# Reading an antibody interface with a head-tail connector protein

The surface this antibody covers is built from helices and neighbouring loops, with aromatic and aliphatic side chains lying among polar, often acidic ones. It belongs to the target, a head-tail connector protein from Eubacteriales.

Target sequence: MNDTKATIEKFEIDLNELKEFLNIYDNSDDTLLNSLVFAGKQYIKDYTGLTEEEMVEKKESLKIALFLIVSDLYDNRGQQSLQNKRNTMLTSILDMYCKNYLH

Starting antibody Fv: VH: QVQLVQSGAEVKKPGSSVKVSCKASGGTFNNNIISWVRQAPGQGLEYLGWIRAIHGTTKYNEKFKGRVTITADKSTSTAYMELSSLRSEDTAVYYCARGSRGFGGFLTPLGYWGQGTMVTVSS VL: DVVMTQSPLSLPVTLGQPASISCRSSQSVPAPAGLYNLYWFQQRPGQSPRRLIYKGSNRDSGVPDRFSGSGSGTDFTLKISRVEAEDVGVYYCMQNRKGDYTFGQGTKLEIK

In silico complex, binder last:
Amino acid sequence: MNDTKATIEKFEIDLNELKEFLNIYDNSDDTLLNSLVFAGKQYIKDYTGLTEEEMVEKKESLKIALFLIVSDLYDNRGQQSLQNKRNTMLTSILDMYCKNYLH
Amino acid sequence: QVQLVQSGAEVKKPGSSVKVSCKASGGTFNNNIISWVRQAPGQGLEYLGWIRAIHGTTKYNEKFKGRVTITADKSTSTAYMELSSLRSEDTAVYYCARGSRGFGGFLTPLGYWGQGTMVTVSS
Amino acid sequence: DVVMTQSPLSLPVTLGQPASISCRSSQSVPAPAGLYNLYWFQQRPGQSPRRLIYKGSNRDSGVPDRFSGSGSGTDFTLKISRVEAEDVGVYYCMQNRKGDYTFGQGTKLEIK
Repeated sequence: MNDTKATIEKFEIDLNELKEFLNIYDNSDDTLLNSLVFAGKQYIKDYTGLTEEEMVEKKESLKIALFLIVSDLYDNRGQQSLQNKRNTMLTSILDMYCKNYLH
Repeated sequence: QVQLVQSGAEVKKPGSSVKVSCKASGGTFNNNIISWVRQAPGQGLEYLGWIRAIHGTTKYNEKFKGRVTITADKSTSTAYMELSSLRSEDTAVYYCARGSRGFGGFLTPLGYWGQGTMVTVSS
Repeated sequence: DVVMTQSPLSLPVTLGQPASISCRSSQSVPAPAGLYNLYWFQQRPGQSPRRLIYKGSNRDSGVPDRFSGSGSGTDFTLKISRVEAEDVGVYYCMQNRKGDYTFGQGTKLEIK
């Protein structure tokens, strides 16, 4: 068996797991949720400087961060504005993976 | 602050219906679930069903299949529970409860509770 | 259906002493991130229920740190490290598998 890890594994999440995290038990928002997942991945990349391949290596911790980001985006799709309050769990996770380019 | 204010006590005859209201204020209404839970005198808690108001999506306890209907009016931030074909064993305090955000932003059920509505079914 | 079984159903406790309430589910209640779909509620006499613990072990805001939840799989415990007079009431565990809530029978905590 000539198996090598694919050179590109995607950082993917189970939509049903995300929906359970959000207490969503129907399919009405699946398209929206997929869009928010995409936006959340971009937020993580922008915050940390990680590539998607590097995110796969840290998948379990970054999955939690992604779920927290999507939760905030989902809550605020209506008319509620984001407050200045920051989720310390989210920033603690993301700060651990930030690339530092200072020399 | 989140508040859930329910309609007043009701006395009903067997075979009739009751509709209890639950007005939410002081927080986001949009994606939270409004659940209904009842408690017969001296008894424990029993789930009836819930609604996610933004879509009108509902789920019901199979025990009450066909007798309970849960609705919401987004413009007034009010949920309603209607129980039909009332029996004496439906005598209980009926609570509404709303989801909340917990640790790390998790959306979790039954975080805020209304004051309860006593429904008495007697002949 | 997931059946929730509490033990004991009646719990007389001396003020200042610890209390422990057991909750067993008929099947596992896992949630994302290694958590559990297991909740604890307190109902003081004449009051609406109040959530104490969510997702197995997380205290709600405003819940004193003398309350703690623990457990895994099917076996869960609510502990009160030092019982105070205001803790009198009935305690319920609840599971939330896919939005189908079931409660335990309740444990009545009394000061002896």

Binder residues are marked HC (heavy chain) or LC (light chain), and unmarked residues belong to the target. Numbering is sequential along each chain rather than following an antibody scheme. Nothing here is measured in a laboratory: every structure and outcome is a computed prediction. Each variant is made from the best design so far, called the parent, and compared with it.

## Variant 1

Q: Do HC p.Asn30Pro, HC p.Phe103Ile and HC p.Thr108Asn together weaken or strengthen association with the target?

A: Neither, by prediction. The replacements put a rigid proline in CDR-H1 and change an aromatic and a polar side chain in CDR-H3. Neither design can be placed reliably on the target, so contacts offer no explanation. The starting design remains the parent.

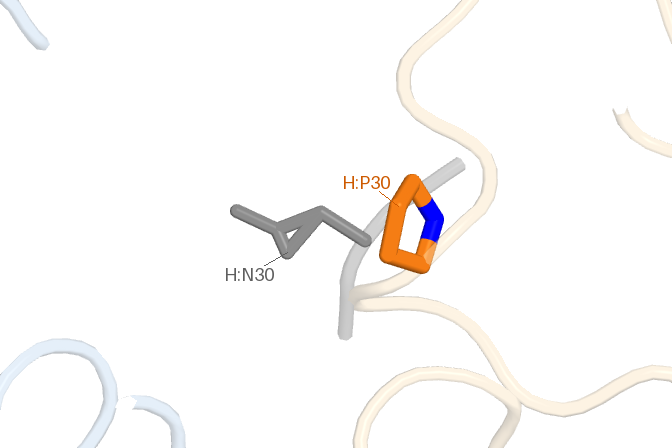
HC p.Asn30Pro, with the old binder laid onto the new pose, the old side chain gray and the new one orange; target residues, blue elsewhere, are too distant to draw. These views use one predicted model apiece and draw its polar contacts as dashes; the text goes by what most predictions agree on, which may be fewer bonds.

## Variant 2

Q: Relative to the parent, is the LC p.Gly99Val variant a tighter or a looser binder?

A: It is predicted to be looser and is set aside. A branched valine may restrict a CDR-L3 shape that glycine allows, but without a dependable pose this is conjecture.

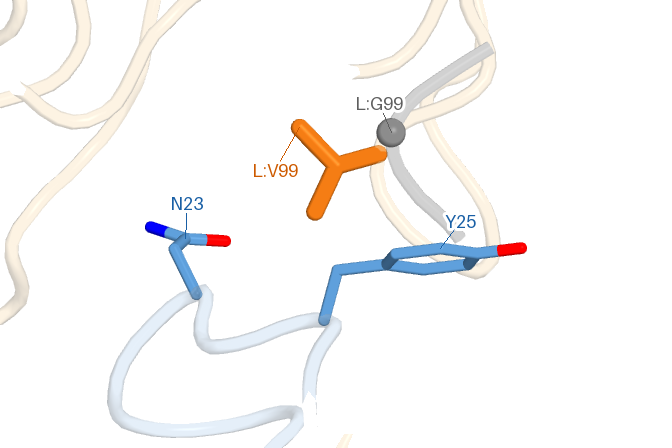
LC p.Gly99Val with target Asn23 and Tyr25.

## Variant 3

Q: Would you keep the HC p.Leu107Arg variant or drop it?

A: Keep it; predicted binding improves, and it becomes the parent. The complex now has a credible pose. The CDR-H3 arginine forms a salt bridge with Asp75, lies against Leu22 and Tyr74, and hydrogen-bonds to the Leu22 backbone, while its own backbone bonds to Asn23. Its long stem and charged tip seem suited to a site with nonpolar surface beside an acid.

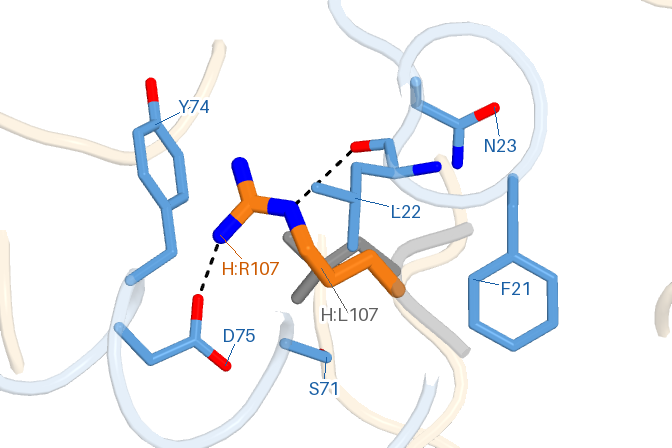
HC p.Leu107Arg with target Leu22, Asn23, Tyr74 and Asp75.

## Variant 4

Q: Is it correct to say that the HC p.Gly104Leu variant outperforms the parent?

A: No; modelled binding is on par, and the parent stays. The CDR-H3 glycine grazes Leu68 and Asn87, and leucine only grazes Leu68 and Met89, apparently burying little extra surface. Elsewhere, LC Asn37 gains a hydrogen bond to Glu20 while HC Asn31 loses one to Arg77.

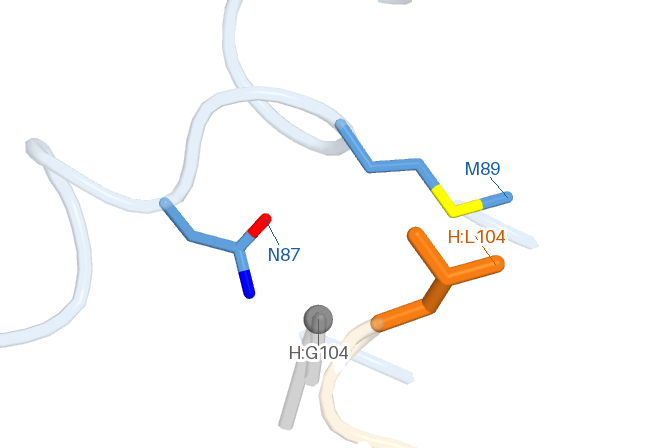
HC p.Gly104Leu with target Asn87 and Met89.

## Variant 5

Q: Does LC p.Ala33Phe impair binding to the target?

A: No, it improves predicted binding and is carried forward. Alanine at this CDR-L1 position reaches only Ile64, whereas phenylalanine rests against Phe21, Lys63, Ile64 and Phe67. The ring probably helps by covering a largely hydrophobic helical patch that a methyl group cannot span. HC Arg101 also gains contact with Ser71 and Asp72.

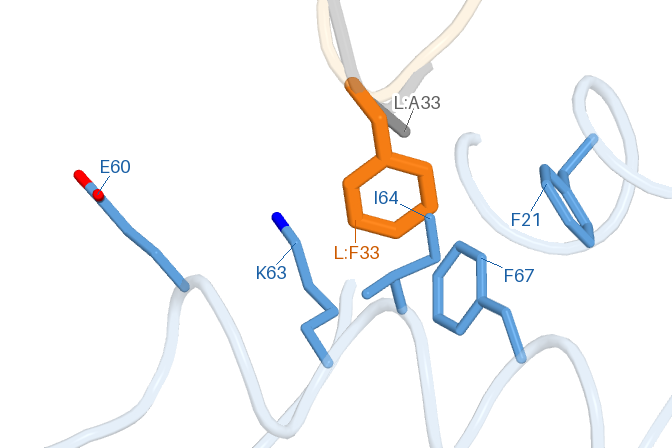
LC p.Ala33Phe with target Phe21, Lys63, Ile64 and Phe67.

## Variant 6

Q: Could you help me check whether the HC p.Arg107Lys version is a better binder than the parent?

A: They are predicted to be on par, so arginine stays. Lysine keeps the Asp75 salt bridge and the Leu22 packing, but gives up Tyr74 and the hydrogen bonds to Leu22 and Asn23. This suggests that positive charge matters more here than arginine's additional contacts.

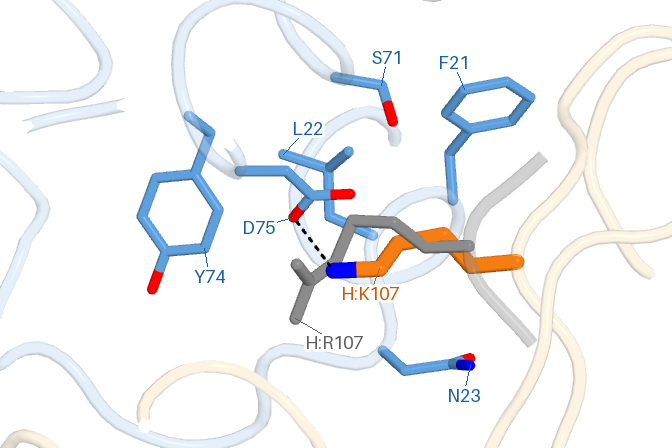
HC p.Arg107Lys with target Leu22, Asn23, Tyr74 and Asp75.

## Variant 7

Q: Does combining HC p.Ile54Asn, HC p.Arg107Leu and LC p.Phe33Ala weaken or strengthen the association?

A: It greatly weakens the predicted association and is dropped. No reliable pose remains. The variant removes the charge facing Asp75, the ring on the hydrophobic patch and the CDR-H2 isoleucine resting against Arg77. Undoing both earlier gains is a likely cause, though the three effects cannot be separated.

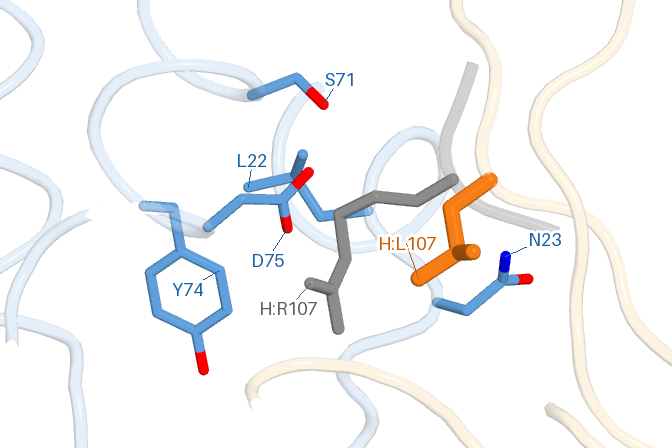
HC p.Arg107Leu with target Leu22, Tyr74 and Asp75.

## Variant 8

Q: Is the HC p.Arg52Tyr variant a tighter or a looser binder than the parent?

A: Neither; computed affinity is about the same, and the parent stays. This CDR-H2 arginine forms salt bridges with Asp26 and Asp29 and a hydrogen bond to Tyr74, but sits near the positive Arg77. Tyrosine keeps only the Tyr74 bond. Relief from repulsion may offset the lost salt bridges.

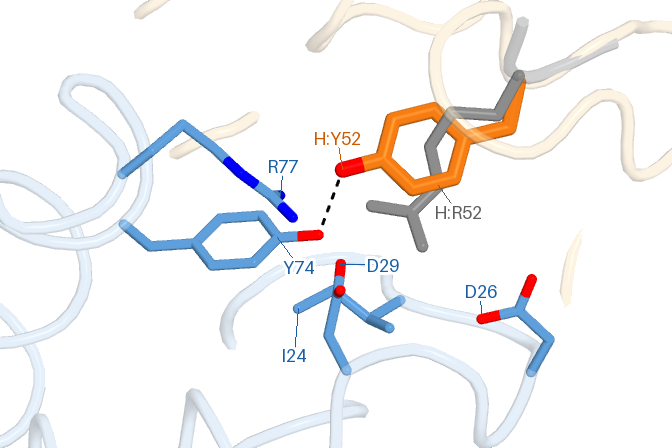
HC p.Arg52Tyr with target Asp26, Asp29, Tyr74 and Arg77.

## Variant 9

Q: Would you keep or drop a variant carrying HC p.Thr28Gln, HC p.Asn32Tyr and HC p.Phe106Met?

A: Keep it; modelled binding improves, and all three replacements enter the parent. In CDR-H1, where neither old residue makes a steady contact, HC Gln28 hydrogen-bonds to the Asp75 backbone and HC Tyr32 brushes Asp75. In CDR-H3, HC Phe106 lies against Phe21, Ile64, Leu68 and Met89; methionine retains only Phe21, while HC Phe103 picks up Met89. This comparison alone cannot credit any one replacement.

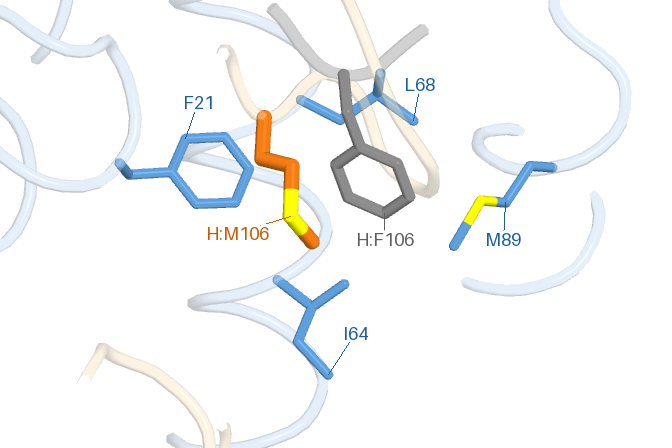
HC p.Phe106Met with target Phe21, Ile64, Leu68 and Met89.

## Variant 10

Q: Is it correct to say that the HC p.Thr108Ala variant outperforms the parent?

A: No; it is predicted to underperform and is dropped. The CDR-H3 threonine only skims Asn23, and alanine gains a backbone hydrogen bond to it. However, HC Arg107 loses a backbone bond to Phe21, HC Ile33 loses Asn23 and HC Arg52 loses Ile24. Threonine may therefore support the fit of other residues.

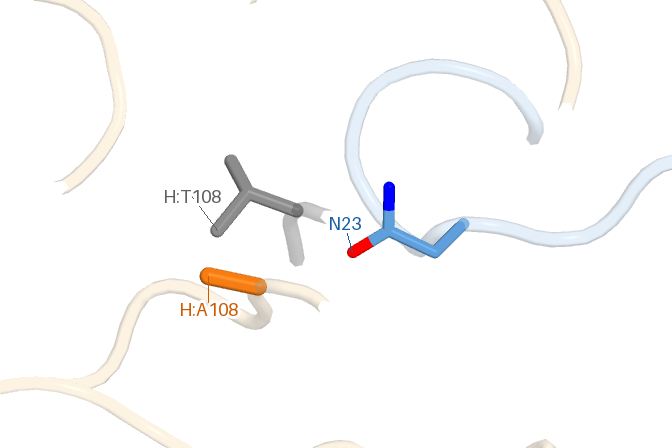
HC p.Thr108Ala with target Asn23.

## Variant 11

Q: Do HC p.Asn31Arg, HC p.Met106Leu and LC p.Lys55Tyr together impair binding?

A: Yes, predicted binding is impaired, and the parent stays. The CDR-H1 arginine trades a hydrogen bond with the Tyr74 backbone for a salt bridge with Asp29. Leucine still meets Phe21, and the CDR-L2 tyrosine brushes Phe21 and Asn23 instead of Glu20. Elsewhere, some hydrogen bonds appear and some packing is lost. The contacts do not clearly explain the decline.

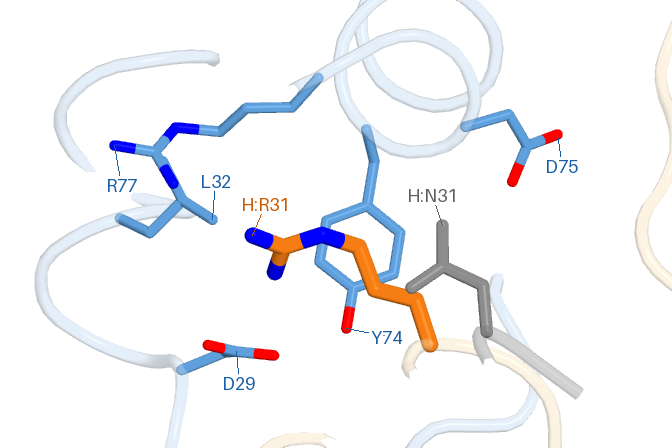
HC p.Asn31Arg with target Asp29, Tyr74 and Arg77.

## Variant 12

Q: I would be grateful for a second opinion: does the version with HC p.Gly104Leu, HC p.Pro109Ala and LC p.Pro32Val bind better than the parent?

A: No, it is predicted to be a poorer binder and is set aside. Leucine settles against Leu68 and Met89, alanine grazes Asn23 as proline does, and valine adds Phe21 to the existing Glu17 and Glu20 contacts. Since the leucine is neutral in an earlier parent, losing the prolines' loop rigidity is a plausible cause, though neither is tested alone.

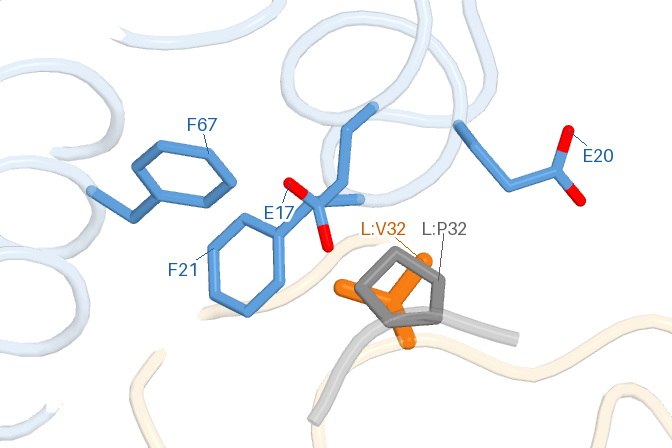
LC p.Pro32Val with target Glu17, Glu20 and Phe21.

## Variant 13

Q: Does HC p.Met106Phe weaken or strengthen association with the target?

A: It weakens the modelled association, so methionine stays. Both side chains contact Phe21, but with phenylalanine HC Arg107 loses its backbone bond to Phe21 and HC Ile33 loses Asn23. This isolates one replacement from variant 9 and indicates that methionine contributes in this parent, perhaps because its flexible chain lets the loop settle better.

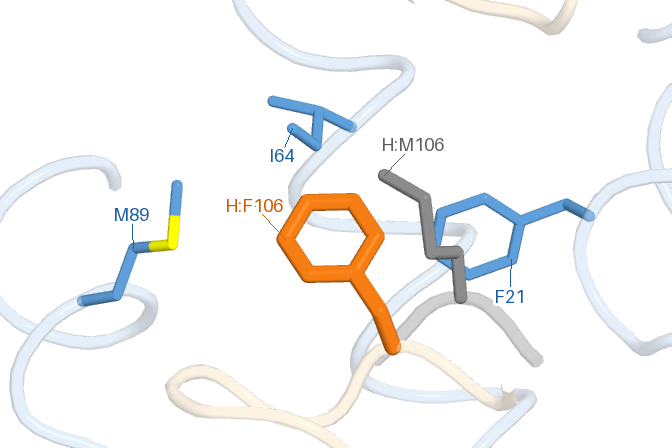
HC p.Met106Phe with target Phe21, Ile64 and Met89.

## Variant 14

Q: With HC p.Gly104Phe, HC p.Gly105Lys and LC p.Phe33Tyr, is the binder tighter or looser than the parent?

A: Far looser, by prediction, and it is dropped. The new phenylalanine reaches Phe21, Ile64, Leu68 and Met89. However, lysine exchanges glycine's backbone hydrogen bond to Ser71 for contact with Leu68, and tyrosine loses Phe21. Replacing adjacent glycines may distort CDR-H3, or the added hydroxyl may suit the hydrophobic patch poorly; the variant does not distinguish these.

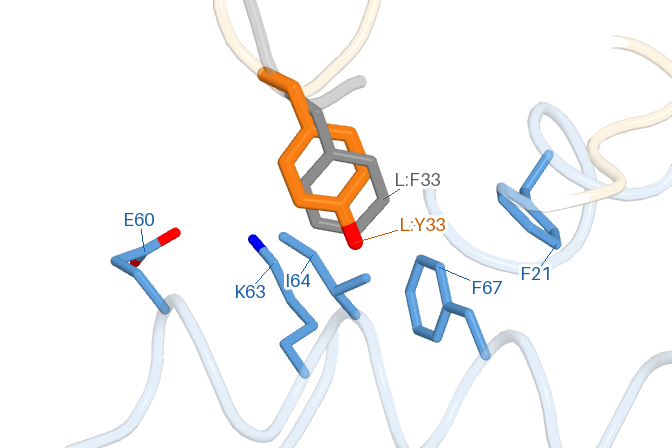
LC p.Phe33Tyr with target Phe21, Lys63, Ile64 and Phe67.

## Variant 15

Q: Would you keep the HC p.Gly104Met variant or drop it?

A: Either way; predicted binding hardly shifts, and the parent keeps glycine. Light contact with Phe21, Leu68 and Met89 gives way to packing against Ile64, Leu68, Met89 and Ile93. As with leucine alone, a larger hydrophobic side chain is tolerated without benefit. The contacts do not explain why the extra packing earns nothing.

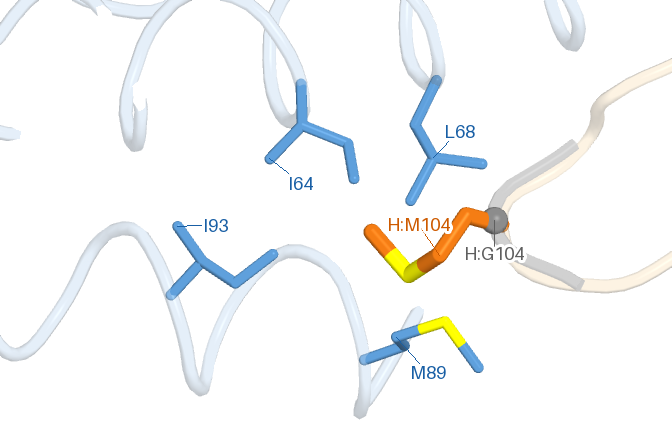
HC p.Gly104Met with target Ile64, Leu68, Met89 and Ile93.

## Variant 16

Q: Is it correct to say that the LC p.Ala31Arg variant outperforms the parent?

A: No; it is predicted to underperform by a wide margin and is dropped. The CDR-L1 alanine just reaches Glu20, yet arginine makes no lasting contact with that acid or any other target residue. LC Pro32 loses Glu17, and LC Phe33 exchanges Ile64 for Glu17. The large, charged side chain probably shifts the loop on the hydrophobic patch.

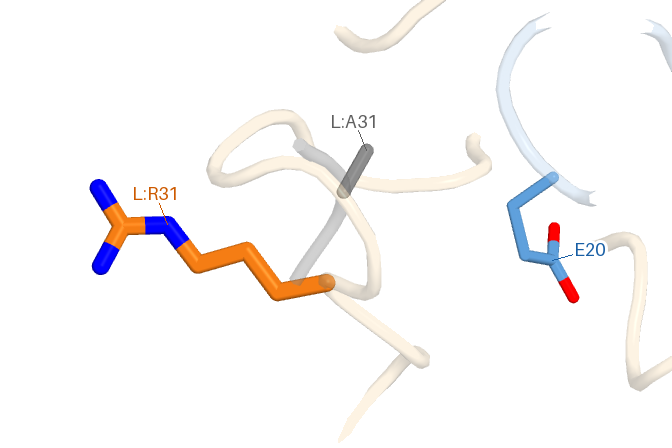
LC p.Ala31Arg with target Glu20.

## Variant 17

Q: Does HC p.Arg107Leu on its own impair binding?

A: Yes, predicted binding is severely impaired, so arginine stays. Leucine still rests against Leu22 but loses the Asp75 salt bridge, the Tyr74 packing and the backbone bond to Phe21. Because lysine matches arginine in an earlier parent without packing against Tyr74, the missing positive charge is the likeliest cause.

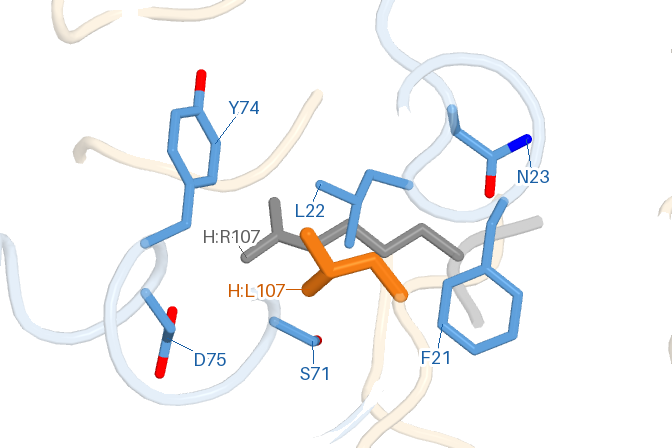
HC p.Arg107Leu with target Phe21, Leu22, Tyr74 and Asp75.

## Variant 18

Q: Could you check whether the version with HC p.Trp50Phe, HC p.Ile54Trp and LC p.Ala31Lys is a better binder than the parent?

A: It is predicted to be a far poorer binder and is not kept. The CDR-H2 phenylalanine and tryptophan retain their positions' partners, Tyr25 and Arg77 respectively. Lysine loses alanine's light touch on Glu20, and Glu17 again passes from LC Pro32 to LC Phe33. HC Arg101 also loses its Asp72 salt bridge. The resemblance to variant 16 casts suspicion on the lysine, although the HC replacements may contribute.

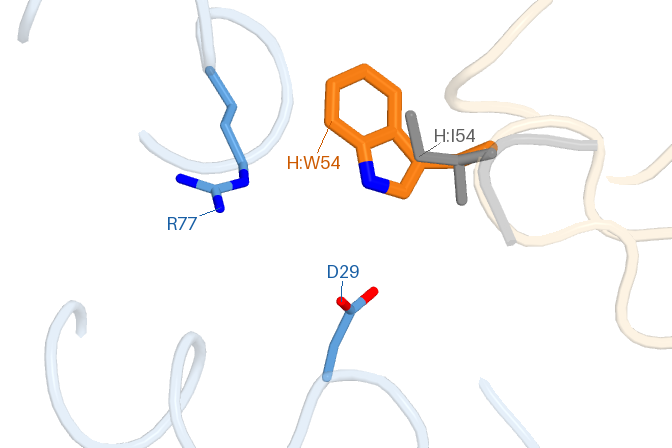
HC p.Ile54Trp with target Asp29 and Arg77.

## The best design and what the target favors

Variant 9 is the best of the series. It carries HC p.Thr28Gln, HC p.Asn32Tyr, HC p.Phe106Met, HC p.Leu107Arg and LC p.Ala33Phe. Its predicted binding is far better than that of the starting design, and its interface is modelled with moderate confidence.

Final sequence: VH: QVQLVQSGAEVKKPGSSVKVSCKASGGQFNNYIISWVRQAPGQGLEYLGWIRAIHGTTKYNEKFKGRVTITADKSTSTAYMELSSLRSEDTAVYYCARGSRGFGGMRTPLGYWGQGTMVTVSS VL: DVVMTQSPLSLPVTLGQPASISCRSSQSVPAPFGLYNLYWFQQRPGQSPRRLIYKGSNRDSGVPDRFSGSGSGTDFTLKISRVEAEDVGVYYCMQNRKGDYTFGQGTKLEIK

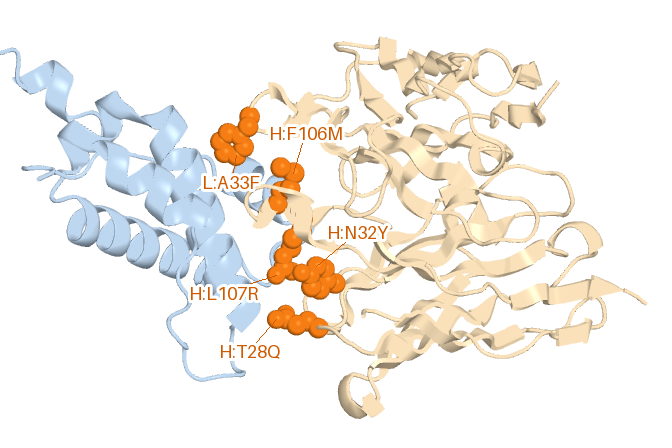
The whole final complex, with the target pale blue, the binder pale orange and the side chains that differ from the start as orange spheres.

The predictions most clearly favor a long, positive side chain at HC 107, arginine or lysine, paired with Asp75, and a phenylalanine at LC 33 covering Phe21, Lys63, Ile64 and Phe67. At HC 106 they prefer flexible methionine to phenylalanine against Phe21, and at HC 108 threonine to alanine. Around this core, the model places HC Arg101 against Asp72 and Asp75, HC Gln28 at the Asp75 backbone and HC Trp50 on Tyr25, though none of these is tested alone.

There is latitude at HC 52, where tyrosine does as well as arginine, and at HC 104, where leucine or methionine does as well as glycine. The predictions argue against leucine at HC 107 and against a long, basic residue in place of the small alanine at LC 31, despite the nearby acid. More tentatively, since these change only in combination, they favor keeping HC Gly105, HC Pro109 and LC Pro32. Added contacts alone do not ensure better predicted binding, and preserving the fit of CDR-H3 and CDR-L1 appears to matter more.